# Interface swaps in a nanobody against a DUF2442 domain-containing protein

The starting design is a 112-residue nanobody (VHH) that sits against a bacterial DUF2442 domain-containing protein, using all three CDR loops and part of its framework.

Target sequence: MIPKVIEIKPLEGYRLWLRFHDGTSGTVDLSAELWGPMFEPLKDKNLFAQATIDPELETVTWPNGADLAPEFLYQQTVQS

Starting design: EVQLVESGGGLVQAGGSLRLSCVASGITVSKAYLAWYRQPPGNERDWVATIRGDSTNYADSVKGRFTVSRDNAKNTLYLQMNSLEPEDTATYYCWDKRNKIWGQGTLVTVSS

All structures and binding outcomes here are computed, not measured. Numbering runs sequentially along each chain rather than by an antibody scheme, and residues belong to the binder unless marked as the target's.

Y33 in CDR1 rests on target L57 and hydrogen-bonds to target D67. In CDR2, R52 forms a salt bridge with that aspartate, while T50 and N57 lie against target A69. In CDR3, K97 and R98 touch target L57, and R98 and K100 pair with target E56 and E58, respectively. The framework covers target I2 and the helical target residues E71, F72, Q75 and Q79.

Each variant is built on and compared with the template, meaning the best design so far.

## 1. Y33N and K100R

Introducing Y33N and K100R gives a large decline in predicted binding. The variant has no reliable pose, so its contacts cannot be read. Asparagine lacks the ring that rests on target L57, whereas arginine keeps the charge that pairs with target E58. Y33N is therefore the likelier cause, though the swaps are not separated.

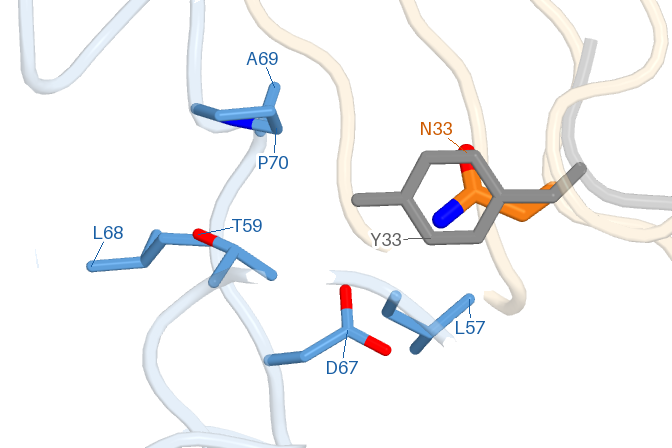
Y33N near target L57 and D67, with the old side chain in gray, the new one in orange and target residues in blue. Each close-up shows one of several predicted models, with close polar atoms joined by dashes; the text follows the consensus of the predictions, so the two can differ.

## 2. R98D

The binder carrying R98D falls far short of the template in predicted binding. R98 lies against target E56 and L57 and forms a salt bridge with the glutamate. No dependable pose emerges with aspartate, which plausibly turns that attraction into repulsion.

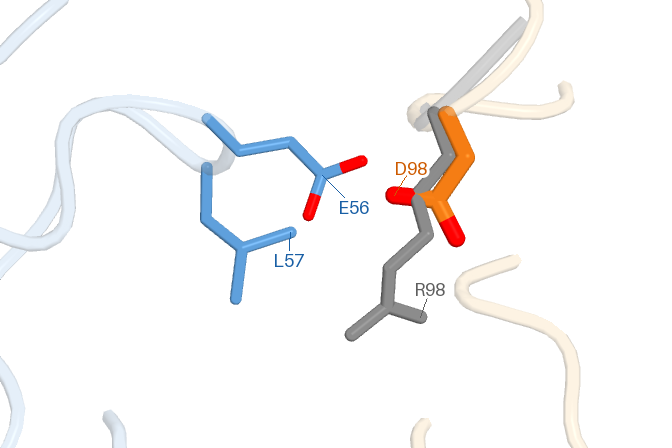
R98D near target E56 and L57, with the variant laid onto the template's pose.

## 3. Y33V

Y33V appears strongly detrimental to modelled binding, and the binder's placement becomes uncertain. Valine is hydrophobic, but it is short and branched and cannot replace tyrosine's hydrogen bond to target D67. It may also lack the reach to cover target L57.

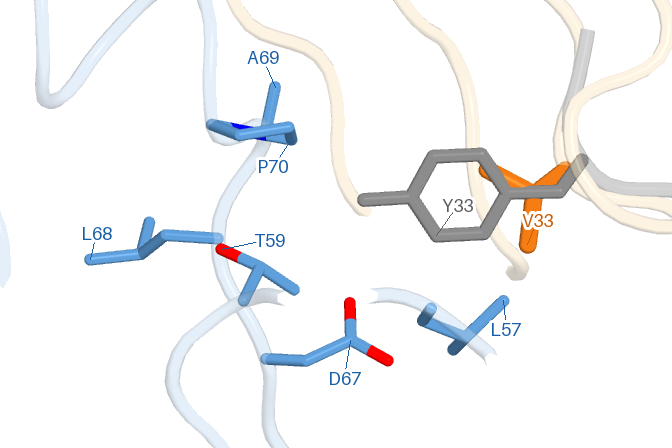
Y33V beside target L57, D67 and A69.

## 4. T50E

The T50E swap is predicted to compromise affinity severely. The small T50 fits against target A69, and no trustworthy pose is found with glutamate. A longer, negative side chain may crowd this spot or repel nearby target E71.

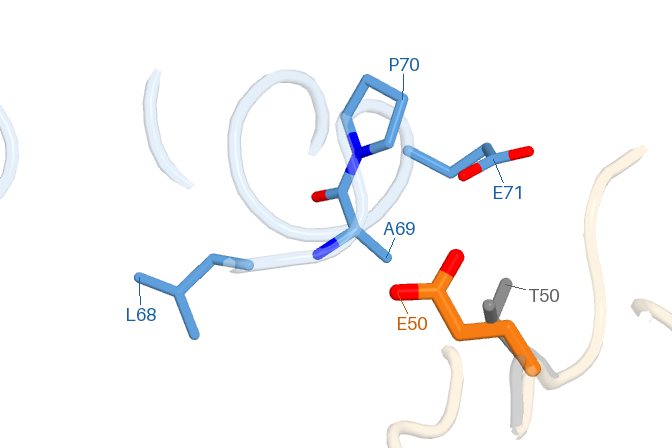
T50E near target A69 and E71, with the variant superimposed on the template's pose.

## 5. Y33W

For Y33W, the affinity prediction is an improvement over the template. Tryptophan gives up the hydrogen bond to target D67 but keeps contact with target L57 and spreads across target D67, L68, A69 and P70. K97 also gains contact with target P70. Broader packing apparently outweighs the lost bond, and this variant becomes the template.

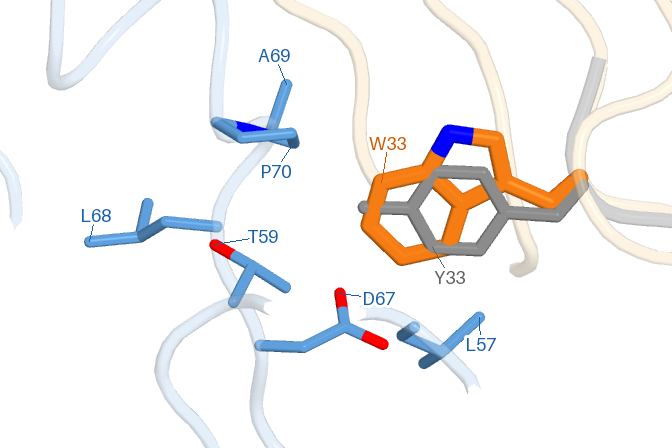
Y33W beside target L57 and the target stretch from D67 to P70.

## 6. N57F

Introducing N57F brings a steep drop in predicted binding. In the template, N57 of CDR2 touches target A69 and F72. The variant adopts a different pose, with F57 against target P63. The ring may not fit the original arrangement in this template, although the contacts do not show why. N57 stays.

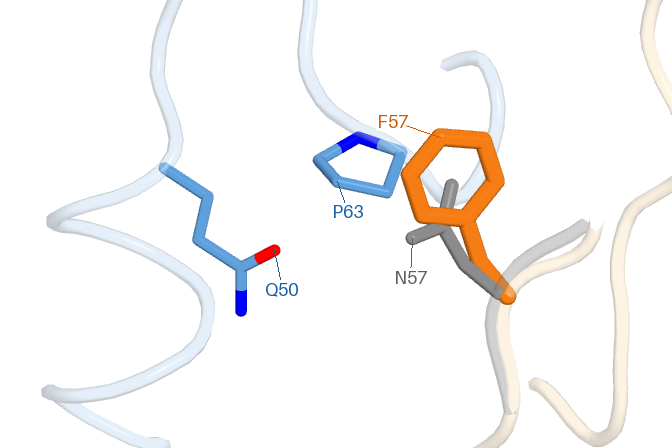
N57F near target Q50 and P63, with the template laid onto the variant's pose.

## 7. W33Y, S55Y and N57D

With W33Y, S55Y and N57D, the binder underperforms the template in modelled binding. Where S55 in CDR2 only grazes target F39, Y55 contacts target M38 and F39 and hydrogen-bonds to the methionine's backbone. D57 keeps asparagine's packing and adds a bond to the backbone of target A69.

Y33 regains its bond to target D67 but loses tryptophan's broad coverage, and K97 loses its contacts with target P70 and the backbone of target L57. Given variant 5, the reversal at position 33 may outweigh the new CDR2 contacts.

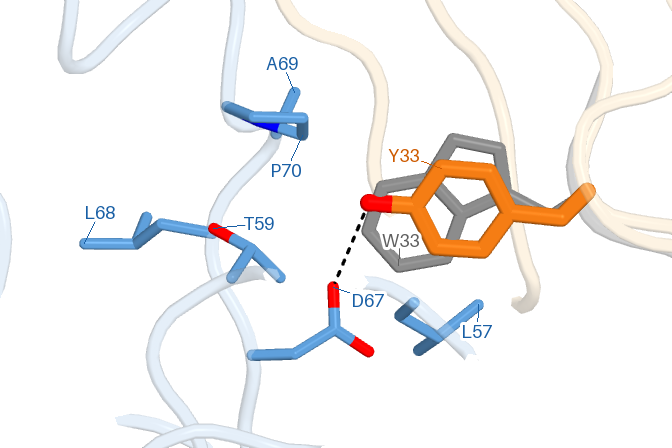
W33Y beside target L57, D67 and P70.

## 8. W33M, G53H and Y58N

Together, W33M, G53H and Y58N appear beneficial to predicted binding. M33 covers less than tryptophan, touching target L57 and A69. In CDR2, where G53 has no steady contact, H53 reaches target M38 and F39 and hydrogen-bonds to target D67 and the backbone of target G65. Y58 only brushes target Q75, whereas N58 bonds to it through the binder's backbone.

Elsewhere, W47 gains contact with target Q75 and K100 bonds to the backbone of target E56, while R52 and K97 lose bonds to the target backbone. The added reach at position 53 may help, but no swap can be credited alone. All three pass into the template.

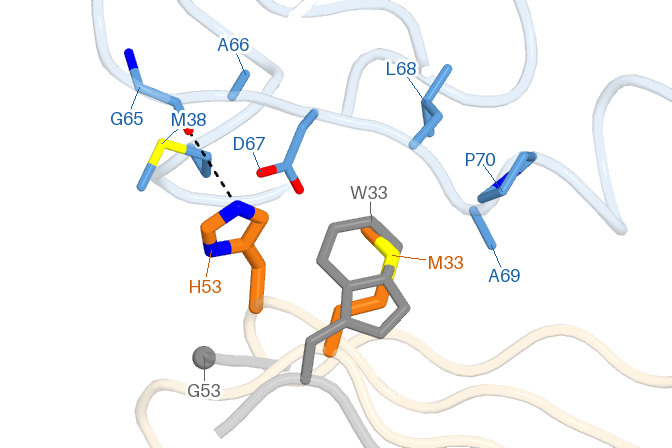
W33M and G53H near target M38, G65, D67 and A69.

## 9. M33W

The M33W swap lowers computed affinity. Tryptophan touches more of the target than methionine does, adding target T59, D67, L68 and P70. However, K100 loses its links to target E56 and E58, and W47 loses target Q75. With H53 and N58 present, flexible methionine may let the rest of the interface settle better than a rigid ring does. M33 stays.

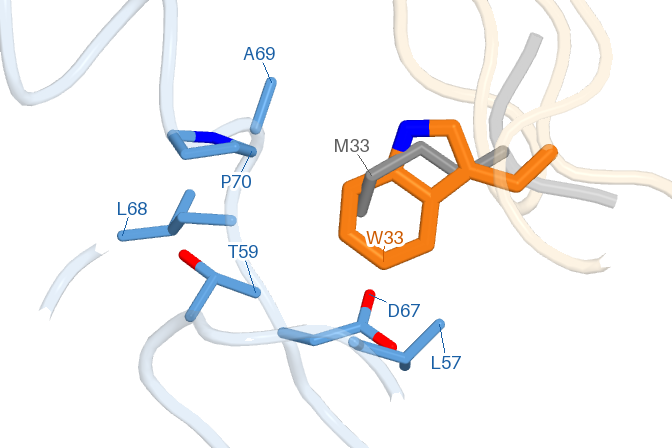
M33W beside target L57, T59, D67 and P70.

## 10. N57A and R98Y

For N57A with R98Y, the affinity prediction is a large decline from the template. A57 still touches target F72. Y98 keeps target L57 and hydrogen-bonds to target D67, but the salt bridge to target E56 disappears, as does the bond from H53 to target G65. Loss of the positive charge is a plausible cause, consistent with variant 2, though N57A may contribute.

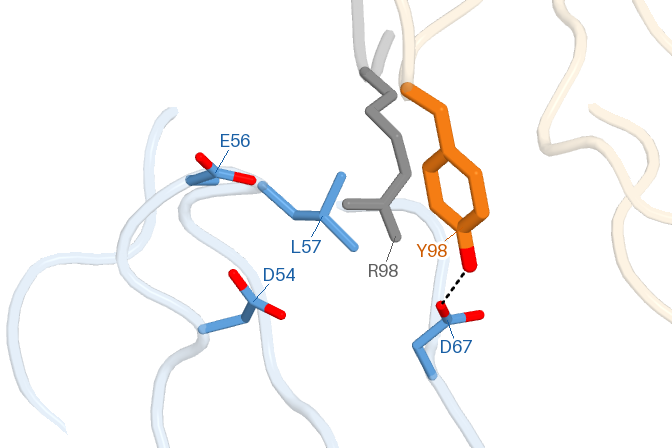
R98Y among target D54, E56, L57 and D67.

## 11. R52Y

Introducing R52Y produces a sharp fall in predicted binding. Tyrosine still lies against target D67 but cannot form arginine's salt bridge, and H53 loses its bond to the backbone of target G65. Packing alone seems a poor substitute for a positive charge beside this aspartate.

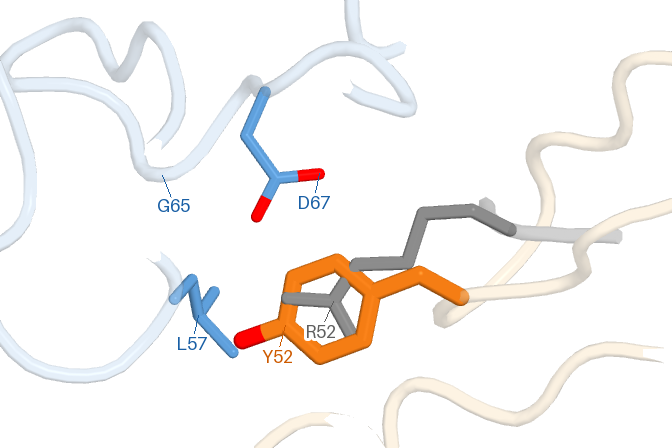
R52Y near target L57, G65 and D67.

## 12. M33I and H53D

The binder carrying M33I and H53D trails the template by a wide margin in modelled binding and cannot be placed with confidence. Aspartate puts a negative charge where histidine bonds to target D67, and branched isoleucine may fit between target L57 and A69 less well than methionine. Either or both could be responsible.

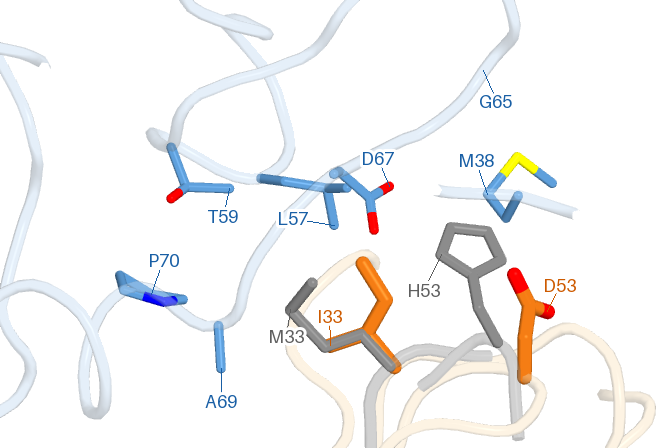
M33I and H53D near target M38, L57 and D67, with the variant overlaid on the template's pose.

## 13. T50F and N58T

T50F with N58T appears highly detrimental to predicted binding. F50 extends beyond target A69 to target P70 and E71, while M33 trades target A69 for target D67. T58 loses the backbone hydrogen bond to target Q75. The bulky ring may displace its neighbours, but its effect cannot be separated from that of N58T.

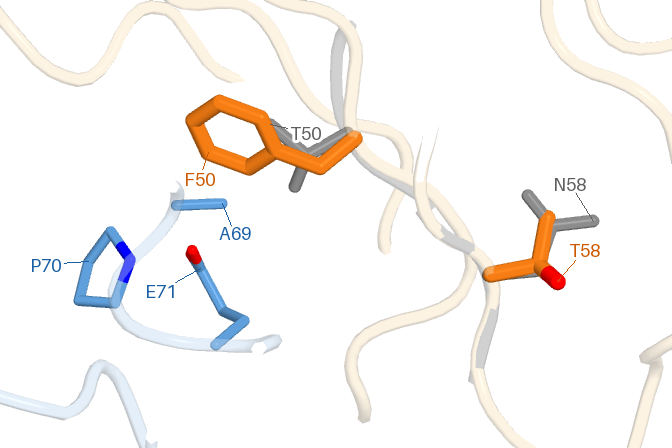
T50F and N58T, shown with target A69, P70 and E71.

## 14. N57F and N58Y

The N57F and N58Y swaps together boost predicted affinity. Whereas N57 touches only target F72 in this template, F57 lies against target L68, A69 and F72, a hydrophobic patch suited to an aromatic ring. Y58 retains the backbone bond to target Q75, although H53 loses its bonds to target G65 and D67. Both swaps enter the template.

This binder differs from variant 6, where F57 fares very poorly, only in having M33 and H53. The value of the ring thus appears to depend on one or both of those positions.

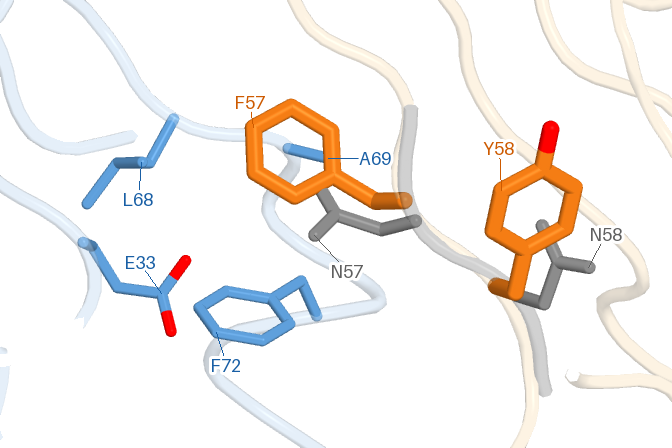
N57F and N58Y, shown with target L68, A69 and F72.

## 15. K97L

For K97L, the computed affinity is far below the template's. Lysine in this CDR3 position both rests on target L57 and forms a salt bridge with target E58. Leucine loses both and touches target P70 instead, suggesting that the site favors a long side chain with a positive tip.

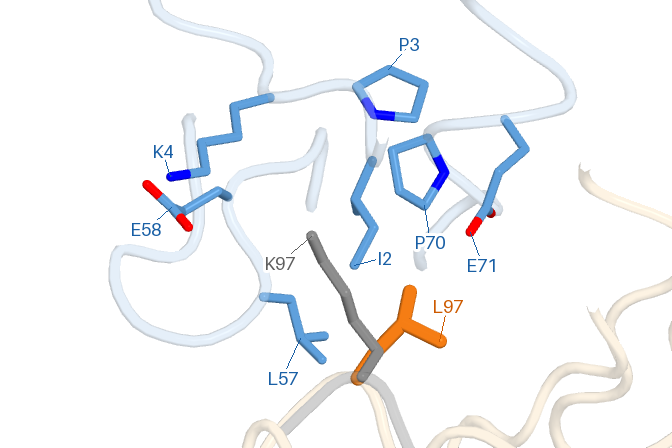
K97L near target L57, E58 and P70.

## 16. F57I and R98S

Introducing F57I and R98S causes a large loss of predicted binding. Of the hydrophobic patch, I57 retains only target F72. S98 touches target E56 without a salt bridge and no longer reaches target L57. W47 also loses target F72 and Q75, and Y58 loses its backbone bond. Reduced packing and lost charge pairing may both contribute.

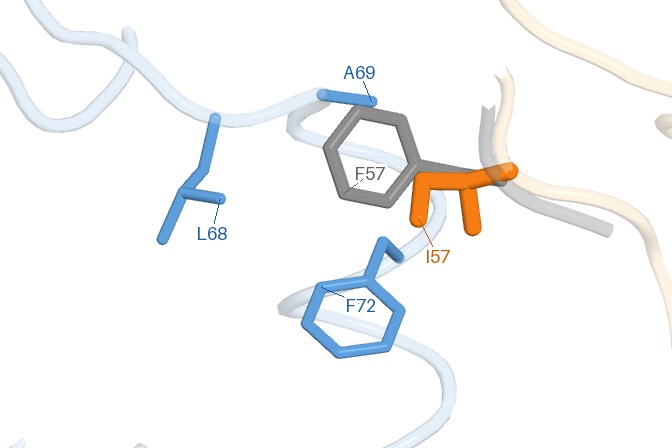
F57I beside target L68, A69 and F72.

## 17. R52S, F57V and Y58R

With R52S, F57V and Y58R, the binder underperforms the template in computed binding. S52 replaces the salt bridge to target D67 with a hydrogen bond, V57 keeps only target F72, and R58 scarcely reaches target Q75. W47 and D60 also lose contacts along that target helix.

Meanwhile, H53 regains its bond to target G65, and R98 adds a salt bridge with target D54. These gains may explain why the decline is milder than with R52Y, though no swap is isolated. The template is unchanged.

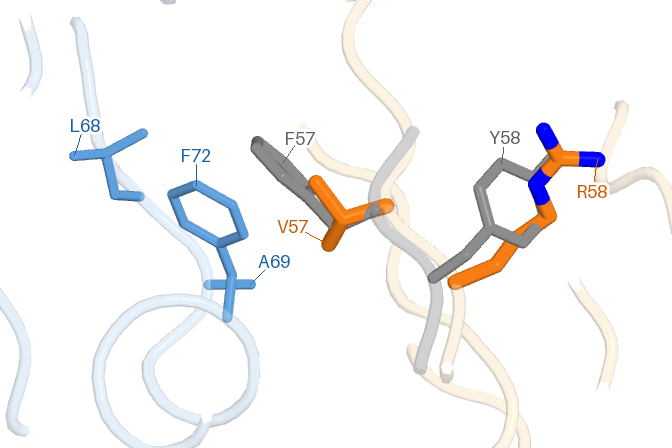
F57V and Y58R, shown with target L68, A69 and F72.

## Final design and target preferences

The best design is variant 14, which differs from the start by Y33M, G53H and N57F. Its predicted binding is far better than the starting design's, and its interface is modelled with confidence.

Final sequence: EVQLVESGGGLVQAGGSLRLSCVASGITVSKAMLAWYRQPPGNERDWVATIRHDSTFYADSVKGRFTVSRDNAKNTLYLQMNSLEPEDTATYYCWDKRNKIWGQGTLVTVSS

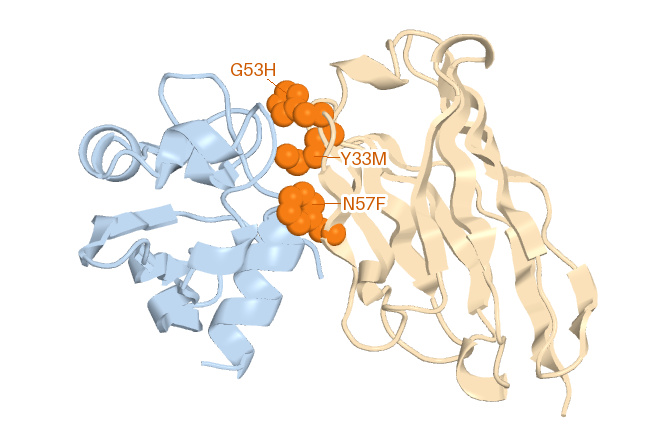
The whole final complex, with the target in pale blue, the binder in pale orange and side chains that differ from the start as orange spheres.

The predictions favor positive side chains facing the target's acidic residues: R52 at target D67, R98 at target E56, and K97 and K100 at target E58. Single swaps support this at positions 52, 97 and 98, while the case for K100 rests on its contacts.

They also favor hydrophobic packing that works in combination. Methionine at position 33 covers target L57, A69 and P70, histidine at 53 reaches target M38, and alongside these two, phenylalanine at 57 covers target L68, A69 and F72. Tryptophan at 33 improves on tyrosine in the starting design but trails methionine once H53 and N58 are present. Position 50 does best as a small threonine, and position 58 bonds through its backbone. Y37, W47, D60, W95 and W102 complete the interface around target I2 and the target helix, but are untested.

The predictions argue against removing the positive charges, placing acidic residues at 50, 53 or 98, adding bulk at 50, or using short branched side chains at 33 or 57, though several of these warnings rest on combined swaps. Extra contacts at one position are worth seeking only if the rest of the interface holds its place.